# Substitutions in a nanobody against a bacterial methyltransferase DNA-binding domain protein

The target is a bacterial methylated-DNA-[protein]-cysteine S-methyltransferase DNA binding domain-containing protein.

Target sequence: MLTLVRRIPRGRVATYGDVAELAGRPRAWRAVGTIMSNCRSPTVPCHRVVGAGGRLGGYSEPWRKRQLLREEGIVVGRRAIRQFSQVRWTPR

Starting nanobody, numbered sequentially along the chain: EVQLVESGGGLVQAGGSLGLSCSASGLTFSLNVDGWYRQAPGKQREFVARIGTKGVTIYADTVKGRFTISRDNAKNTVYLQMNSLKPEDTAVYYCSSVDLNDNEYWGQGTLVTVSS

Co-folded model of the target and the binder:
Amino acid sequence: MLTLVRRIPRGRVATYGDVAELAGRPRAWRAVGTIMSNCRSPTVPCHRVVGAGGRLGGYSEPWRKRQLLREEGIVVGRRAIRQFSQVRWTPR
Amino acid sequence: EVQLVESGGGLVQAGGSLGLSCSASGLTFSLNVDGWYRQAPGKQREFVARIGTKGVTIYADTVKGRFTISRDNAKNTVYLQMNSLKPEDTAVYYCSSVDLNDNEYWGQGTLVTVSS
Repeated sequence: MLTLVRRIPRGRVATYGDVAELAGRPRAWRAVGTIMSNCRSPTVPCHRVVGAGGRLGGYSEPWRKRQLLREEGIVVGRRAIRQFSQVRWTPR
Repeated sequence: EVQLVESGGGLVQAGGSLGLSCSASGLTFSLNVDGWYRQAPGKQREFVARIGTKGVTIYADTVKGRFTISRDNAKNTVYLQMNSLKPEDTAVYYCSSVDLNDNEYWGQGTLVTVSS
């Protein structure tokens, strides 16, 4: 799963459901969310994985996630990414 | 007081090119997420391009490959180079900047008309 997250380009994001679907397990989006919340690798772009509709769910590290996204040109509103459909990564 | 001022709009024929610029006072573009939006008559404002604090660029699908956003930090100016223009690119173009606190600043807009 972390290998799939590495495929998300800078300036793009994927939802937990997107990652679950890419992994061949479309119903496993909660498990993806748990893995992302525990992501500590400096080389995996876990900040590029977000909730449905571009929401920044969770309490932990919302400041750092916002900073990393802003570096990549993504405008983060109070609760969610603005223009989410324009920055959503759709591999294939 | 924050002010963003767009310039460079005008009339251009389809297939042509036009460069827009946006100068700012009261903010520093390199500290913000900066962008270009456009609004055609009778339509909602739509995203065109953004540039992040570390220079990463994002484009709407409708302009990708034709438009280029850039920023000159020394001049505190953001640019939009528009190539291969089409009549559907006709709109008022607005520059914007979003600071760390999610405060959003807008220019007054500059009109771009693309004739066939």

All structures and outcomes here are model predictions, not experimental results.

## Design 1: L100A

Swapped into the starting nanobody, our first template, L100A leaves predicted binding about the same. The CDR3 leucine packs against target W63, whereas the shorter alanine only grazes target R70. Framework F47 also loses its contact with target Q86. The leucine's packing appears dispensable, but removing it brings no advantage here, so the template stays.

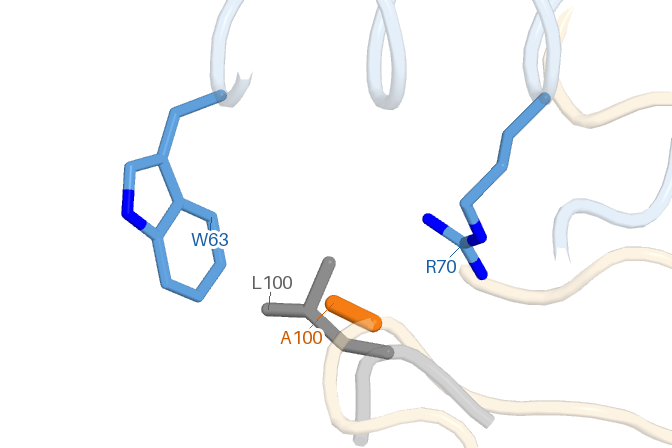
L100A near target W63 and R70, with the old side chain gray, the new one orange and target residues blue. Here and below, any dashes link polar atoms that lie close in one sampled model; the description keeps to bonds found in a majority of the models.

## Design 2: I58R

Our model estimates that I58R greatly diminishes binding. In CDR2, I58 rests against target G11, G73, I74 and V87, a largely nonpolar patch where the glycines let a side chain approach the backbone. With arginine, the model cannot place the nanobody reliably. A long, charged side chain probably suits this surface poorly, and we keep isoleucine.

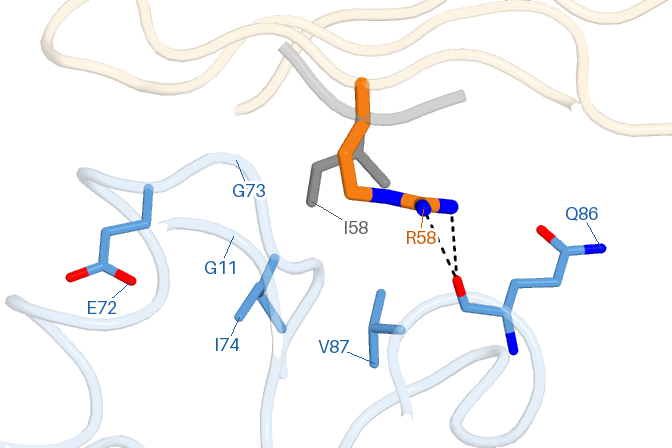
I58R with target G11, E72, G73, I74, Q86 and V87.

## Design 3: V56Y

Given V56Y, the design is expected to roughly equal the template in binding. Valine and tyrosine at this CDR2 position both pack against target R10 and E72. Nearby, binder K54 loses its backbone hydrogen bond to target E71. The ring fits without finding a new partner, and the substitution is not adopted.

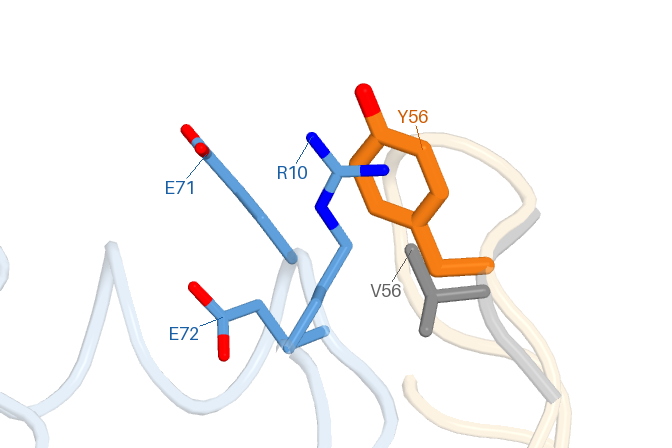
V56Y with target R10, E71 and E72.

## Design 4: N101Y

Introduced into the template, N101Y makes little difference to predicted binding. Neither asparagine nor tyrosine at this CDR3 position touches the target consistently. The extra aromatic surface apparently has nothing to pack against, so N101 remains.

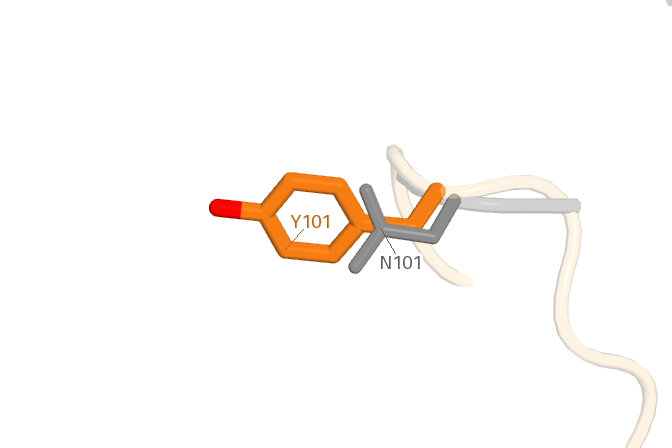
N101Y, with no target residue close enough to draw.

## Design 5: D102Y

The model estimates that D102Y boosts binding. In CDR3, D102 forms a salt bridge with target R82. Tyrosine gives that up, lies against the target loop at V76, G77 and R78, and keeps a link to R82 through a backbone hydrogen bond. Elsewhere, binder Y37 gains packing on target Q83, while binder K54 and V98 lose backbone hydrogen bonds to target E71 and R70, respectively.

Exposed salt bridges often contribute little because water competes for both charges, so covering the loop with a broad ring is plausibly the better trade. This design becomes the template.

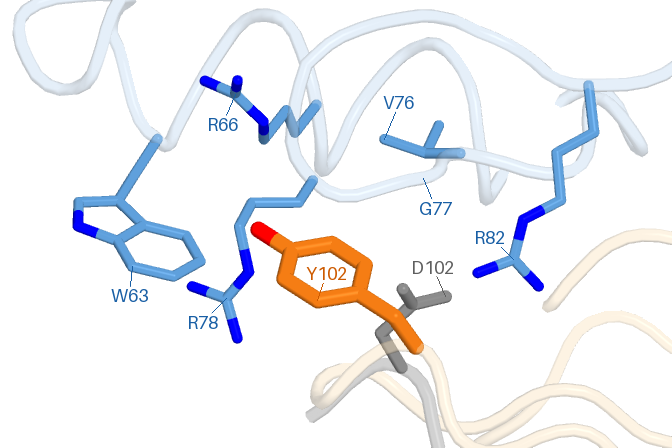
D102Y with target W63, R66, V76, G77, R78 and R82.

## Design 6: V33P+Y102V

With V33P+Y102V, the design is expected to bind far less well than the template. In CDR1, V33 packs against target R70, G73, I74 and V75, but proline retains only R70 and V75. At position 102, valine reaches only target G77.

New contacts from binder N32 to target R70, F47 to Q83 and R50 to G73 evidently do not compensate. Both substitutions shrink the packing at their own sites, so we cannot assign the loss to either alone. Neither is kept.

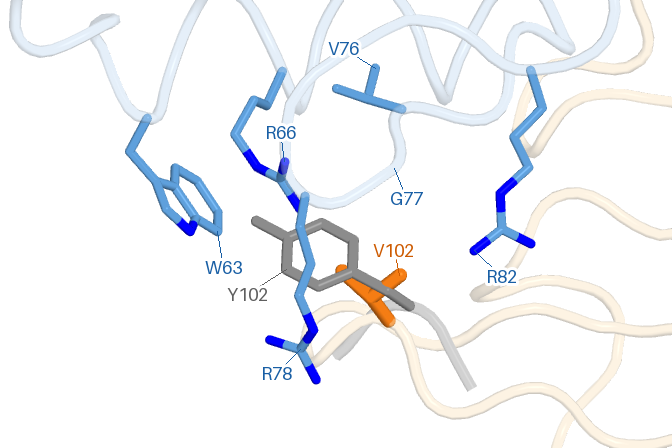
The Y102V substitution with target W63, R66, V76, G77, R78 and R82.

## Design 7: R50Y

Placed in the template, R50Y severely impairs predicted binding. In CDR2, R50 hydrogen-bonds to the backbone of target G73 and to target Q83, and packs against target V75. The tyrosine design has no dependable binding geometry, so we cannot inspect its contacts. A wide, rigid ring may not fit where a flexible arginine does. The template is unchanged.

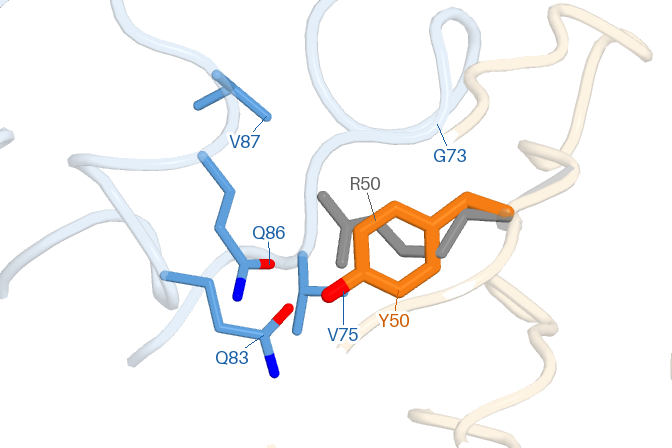
R50Y laid onto the template's pose, with target G73, V75, Q83, Q86 and V87.

## Design 8: G55H

Our model estimates that G55H leaves binding essentially unchanged. Glycine and histidine at this CDR2 position both just brush target E71. Binder Y102 gains a hydrogen bond to target R66, without an evident benefit. Position 55 seems to have room for a side chain but little use for this one, and glycine stays.

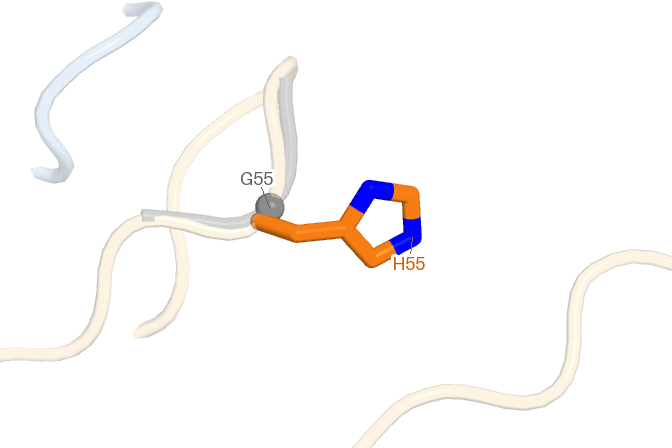
G55H, with no target residue close enough to draw.

## Design 9: V56K

Given V56K, the design is expected to fall well below the template in binding. Valine packs against both R10 and E72 of the target. Lysine might look like a partner for the glutamate, but it loses that contact and lies against R10, bringing like charges together. Repulsion is the likely cause, since uncharged tyrosine is tolerated here. Lysine is discarded.

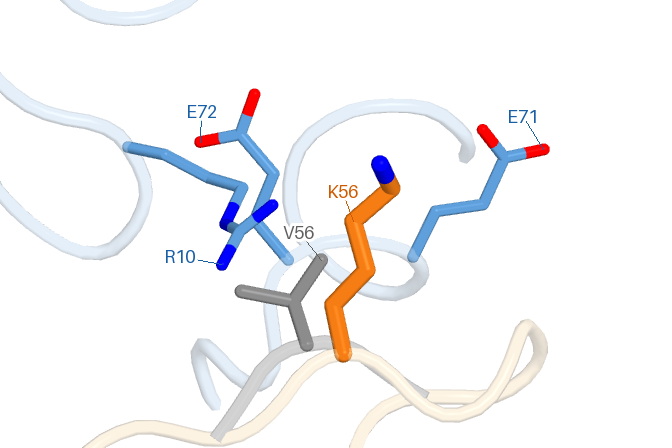
V56K with target R10, E71 and E72.

## Design 10: T53D

Swapped into the template, T53D sharply weakens predicted binding. In CDR2, T53 packs against target R70, and their backbones share a hydrogen bond. With aspartate, the model settles on no convincing complex. A nearby arginine does not guarantee a salt bridge: the carboxylate may disturb the close backbone approach or be repelled by target E71. We retain threonine.

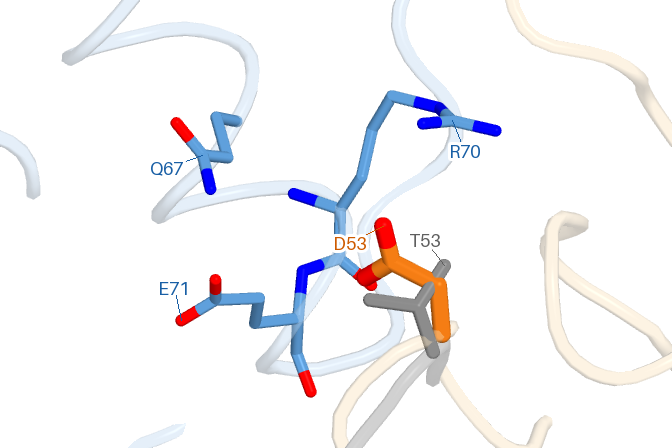
T53D laid onto the template's pose, with target Q67, R70 and E71.

## Design 11: R50T+L100A

The model estimates that R50T+L100A improves binding. Threonine preserves the hydrogen bond to the backbone of target G73 while giving up arginine's contacts with target V75 and Q83. Position 100 only grazes target R70, before and after. Binder I58 gains packing on target I74, and Y102 gains a hydrogen bond to target R66 while losing its backbone bond to R82.

A small, neutral residue at 50 may sit more comfortably against this arginine-rich target. L100A alone makes little difference in design 1, which points toward R50T, but that template is different and R50T is never tested alone. Both substitutions enter the template.

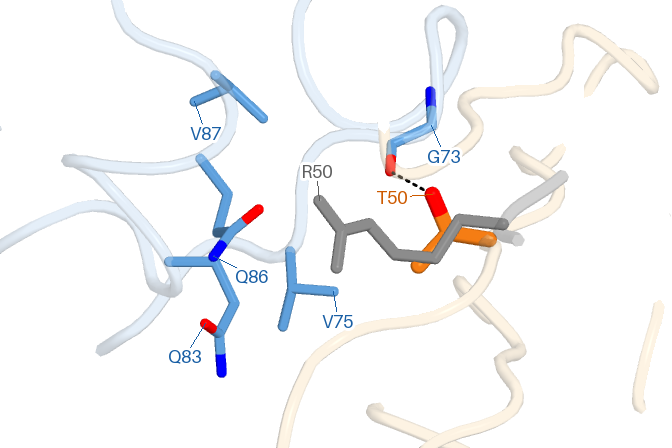
The R50T substitution with target G73, V75, Q83, Q86 and V87.

## Design 12: I58V+Y102D

With I58V+Y102D, the design is expected to fall short of the template in binding. The shorter valine still touches target G11 and G73 but no longer reaches I74 or V87. At 102, aspartate keeps target G77 and forms backbone-mediated hydrogen bonds with R78 and R82, but loses the ring's packing on R66, V76 and R78 and its hydrogen bond to R66.

Binder Y59 gains a backbone hydrogen bond to target R12. Reduced packing at either substituted site could explain the decline, and the pair is dropped.

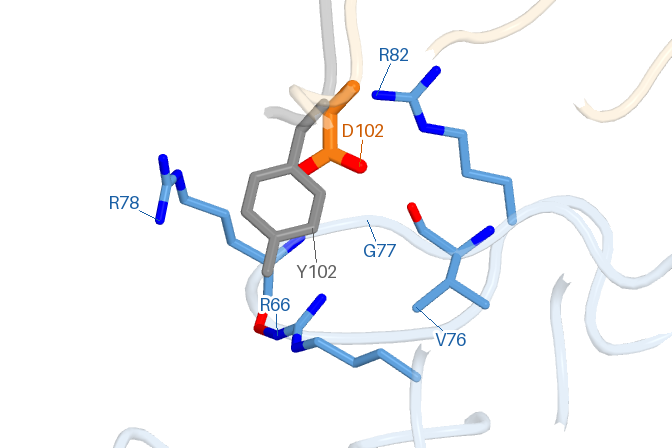
The Y102D substitution with target R66, V76, G77, R78 and R82.

## Design 13: Y102D

Made alone in the template, Y102D impairs predicted binding. Aspartate restores the salt bridge with target R82, touches G77 and hydrogen-bonds to the backbone of R78, yet again loses R66 and V76. This reversal supports the idea that the ring's coverage is worth more than the charge pair. It could also account for design 12, leaving the cost of I58V uncertain. Tyrosine stays.

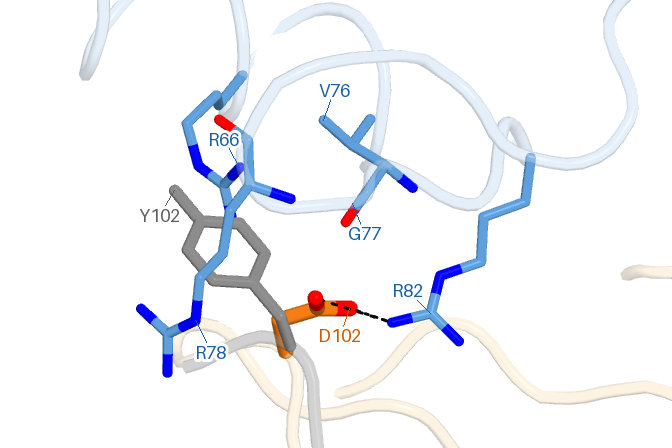
Y102D with target R66, V76, G77, R78 and R82.

## Design 14: N32Y+T50E

Our model estimates that N32Y+T50E greatly reduces binding. In the template, N32 of CDR1 only skims target R70, and T50 hydrogen-bonds to the backbone of target G73. The altered nanobody cannot be positioned with confidence. Glutamate cannot donate a hydrogen bond as threonine does, and tyrosine could crowd the target helix at R70, but these possibilities cannot be separated. Neither substitution is carried forward.

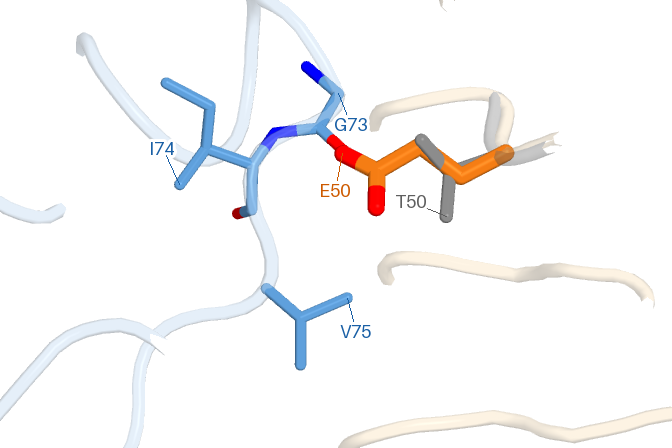
The T50E substitution laid onto the template's pose, with target G73, I74 and V75.

## Design 15: K54Y+A100E

Given K54Y+A100E, the design is expected to bind less well than the template. Tyrosine at 54 in CDR2 packs against target E71, as lysine does, and glutamate at 100 grazes target R70, as alanine does. The contacts therefore do not explain the decline. Losing a positive charge near E71 may matter, but that effect is not isolated. The template stands.

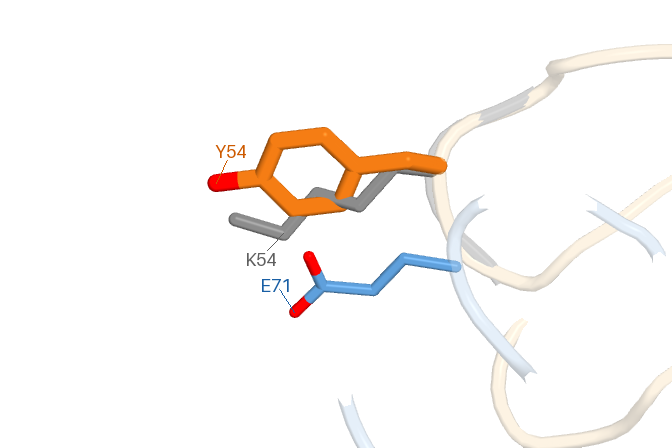
The K54Y substitution with target E71.

## Design 16: V56Y

Swapped into the current template, V56Y boosts predicted binding. Tyrosine again packs against the same target residues as valine, R10 and E72, and binder T53 gains packing on target R70. An uncharged ring can lie along both long side chains without the repulsion that lysine probably meets.

The same substitution is about neutral in design 3, before D102Y, R50T and L100A, so its value seems to depend on the surrounding sequence. The contacts do not fully explain why. This design becomes the template.

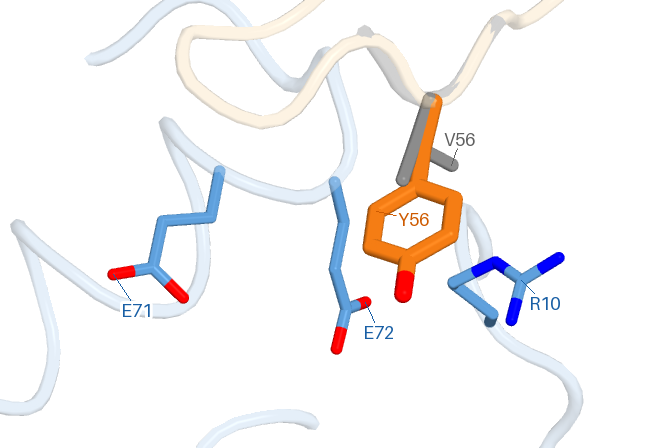
V56Y with target R10, E71 and E72.

## Design 17: D34N

The model estimates that D34N has little effect on binding. Neither residue at this CDR1 position makes a lasting contact with the target. Binder V33 loses its packing on target I74 and T53 its packing on target R70, with no clear penalty. Removing the charge offers no evident gain, so D34 remains.

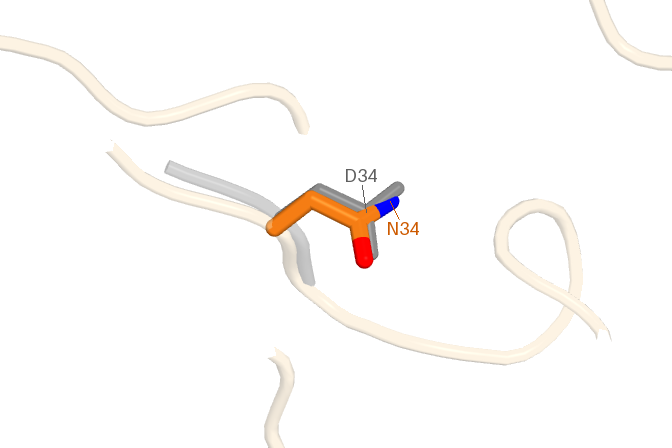
D34N, with no target residue close enough to draw.

## What the target wants from a binder

The best design overall is design 16, which carries R50T+V56Y+L100A+D102Y. It has a confidently modelled interface and is predicted to bind far better than the starting nanobody.

Final sequence: EVQLVESGGGLVQAGGSLGLSCSASGLTFSLNVDGWYRQAPGKQREFVATIGTKGYTIYADTVKGRFTISRDNAKNTVYLQMNSLKPEDTAVYYCSSVDANYNEYWGQGTLVTVSS

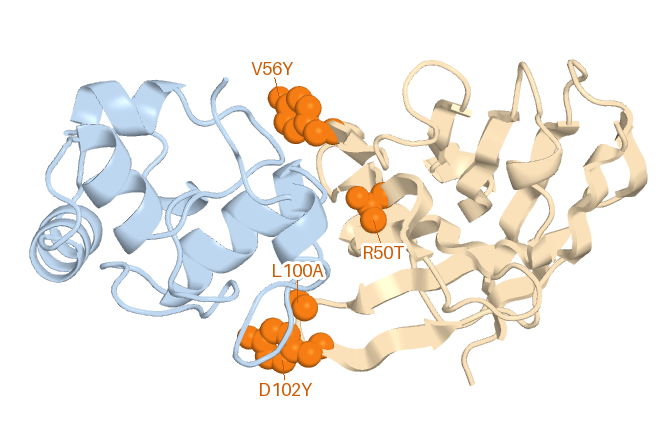
The whole final complex, with the target pale blue, the nanobody pale orange and side chains that differ from the start as orange spheres.

The predictions favor close packing along target R70 to R78, with uncharged side chains at the key positions. Binder V33 and V98 meet target V75, I58 covers the patch of G11, G73, I74 and V87, and L31 and T53 hold target R70 through backbone hydrogen bonds. Framework Y37 and F47 cover target Q83 and Q86. Charged residues complete the interface, with binder K54 against target E71, D61 paired with R12 and E104 with R82.

The best-supported preference is tyrosine at 102, spanning target R66 and V76 to R78. The predictions also favor tyrosine at 56 in the final background, and a small hydrogen-bonding threonine at 50, together with alanine at 100. Positions 34, 55, 100 and 101 tolerate the single substitutions tried.

They disfavor lysine at 56, arginine at 58, aspartate at 53 or 102, and tyrosine at 50. V33P+Y102V, N32Y+T50E and K54Y+A100E are disfavored as pairs, and I58V shows no benefit. Although this target is rich in arginine, the predictions favor fitting its shape over simply adding negative charge.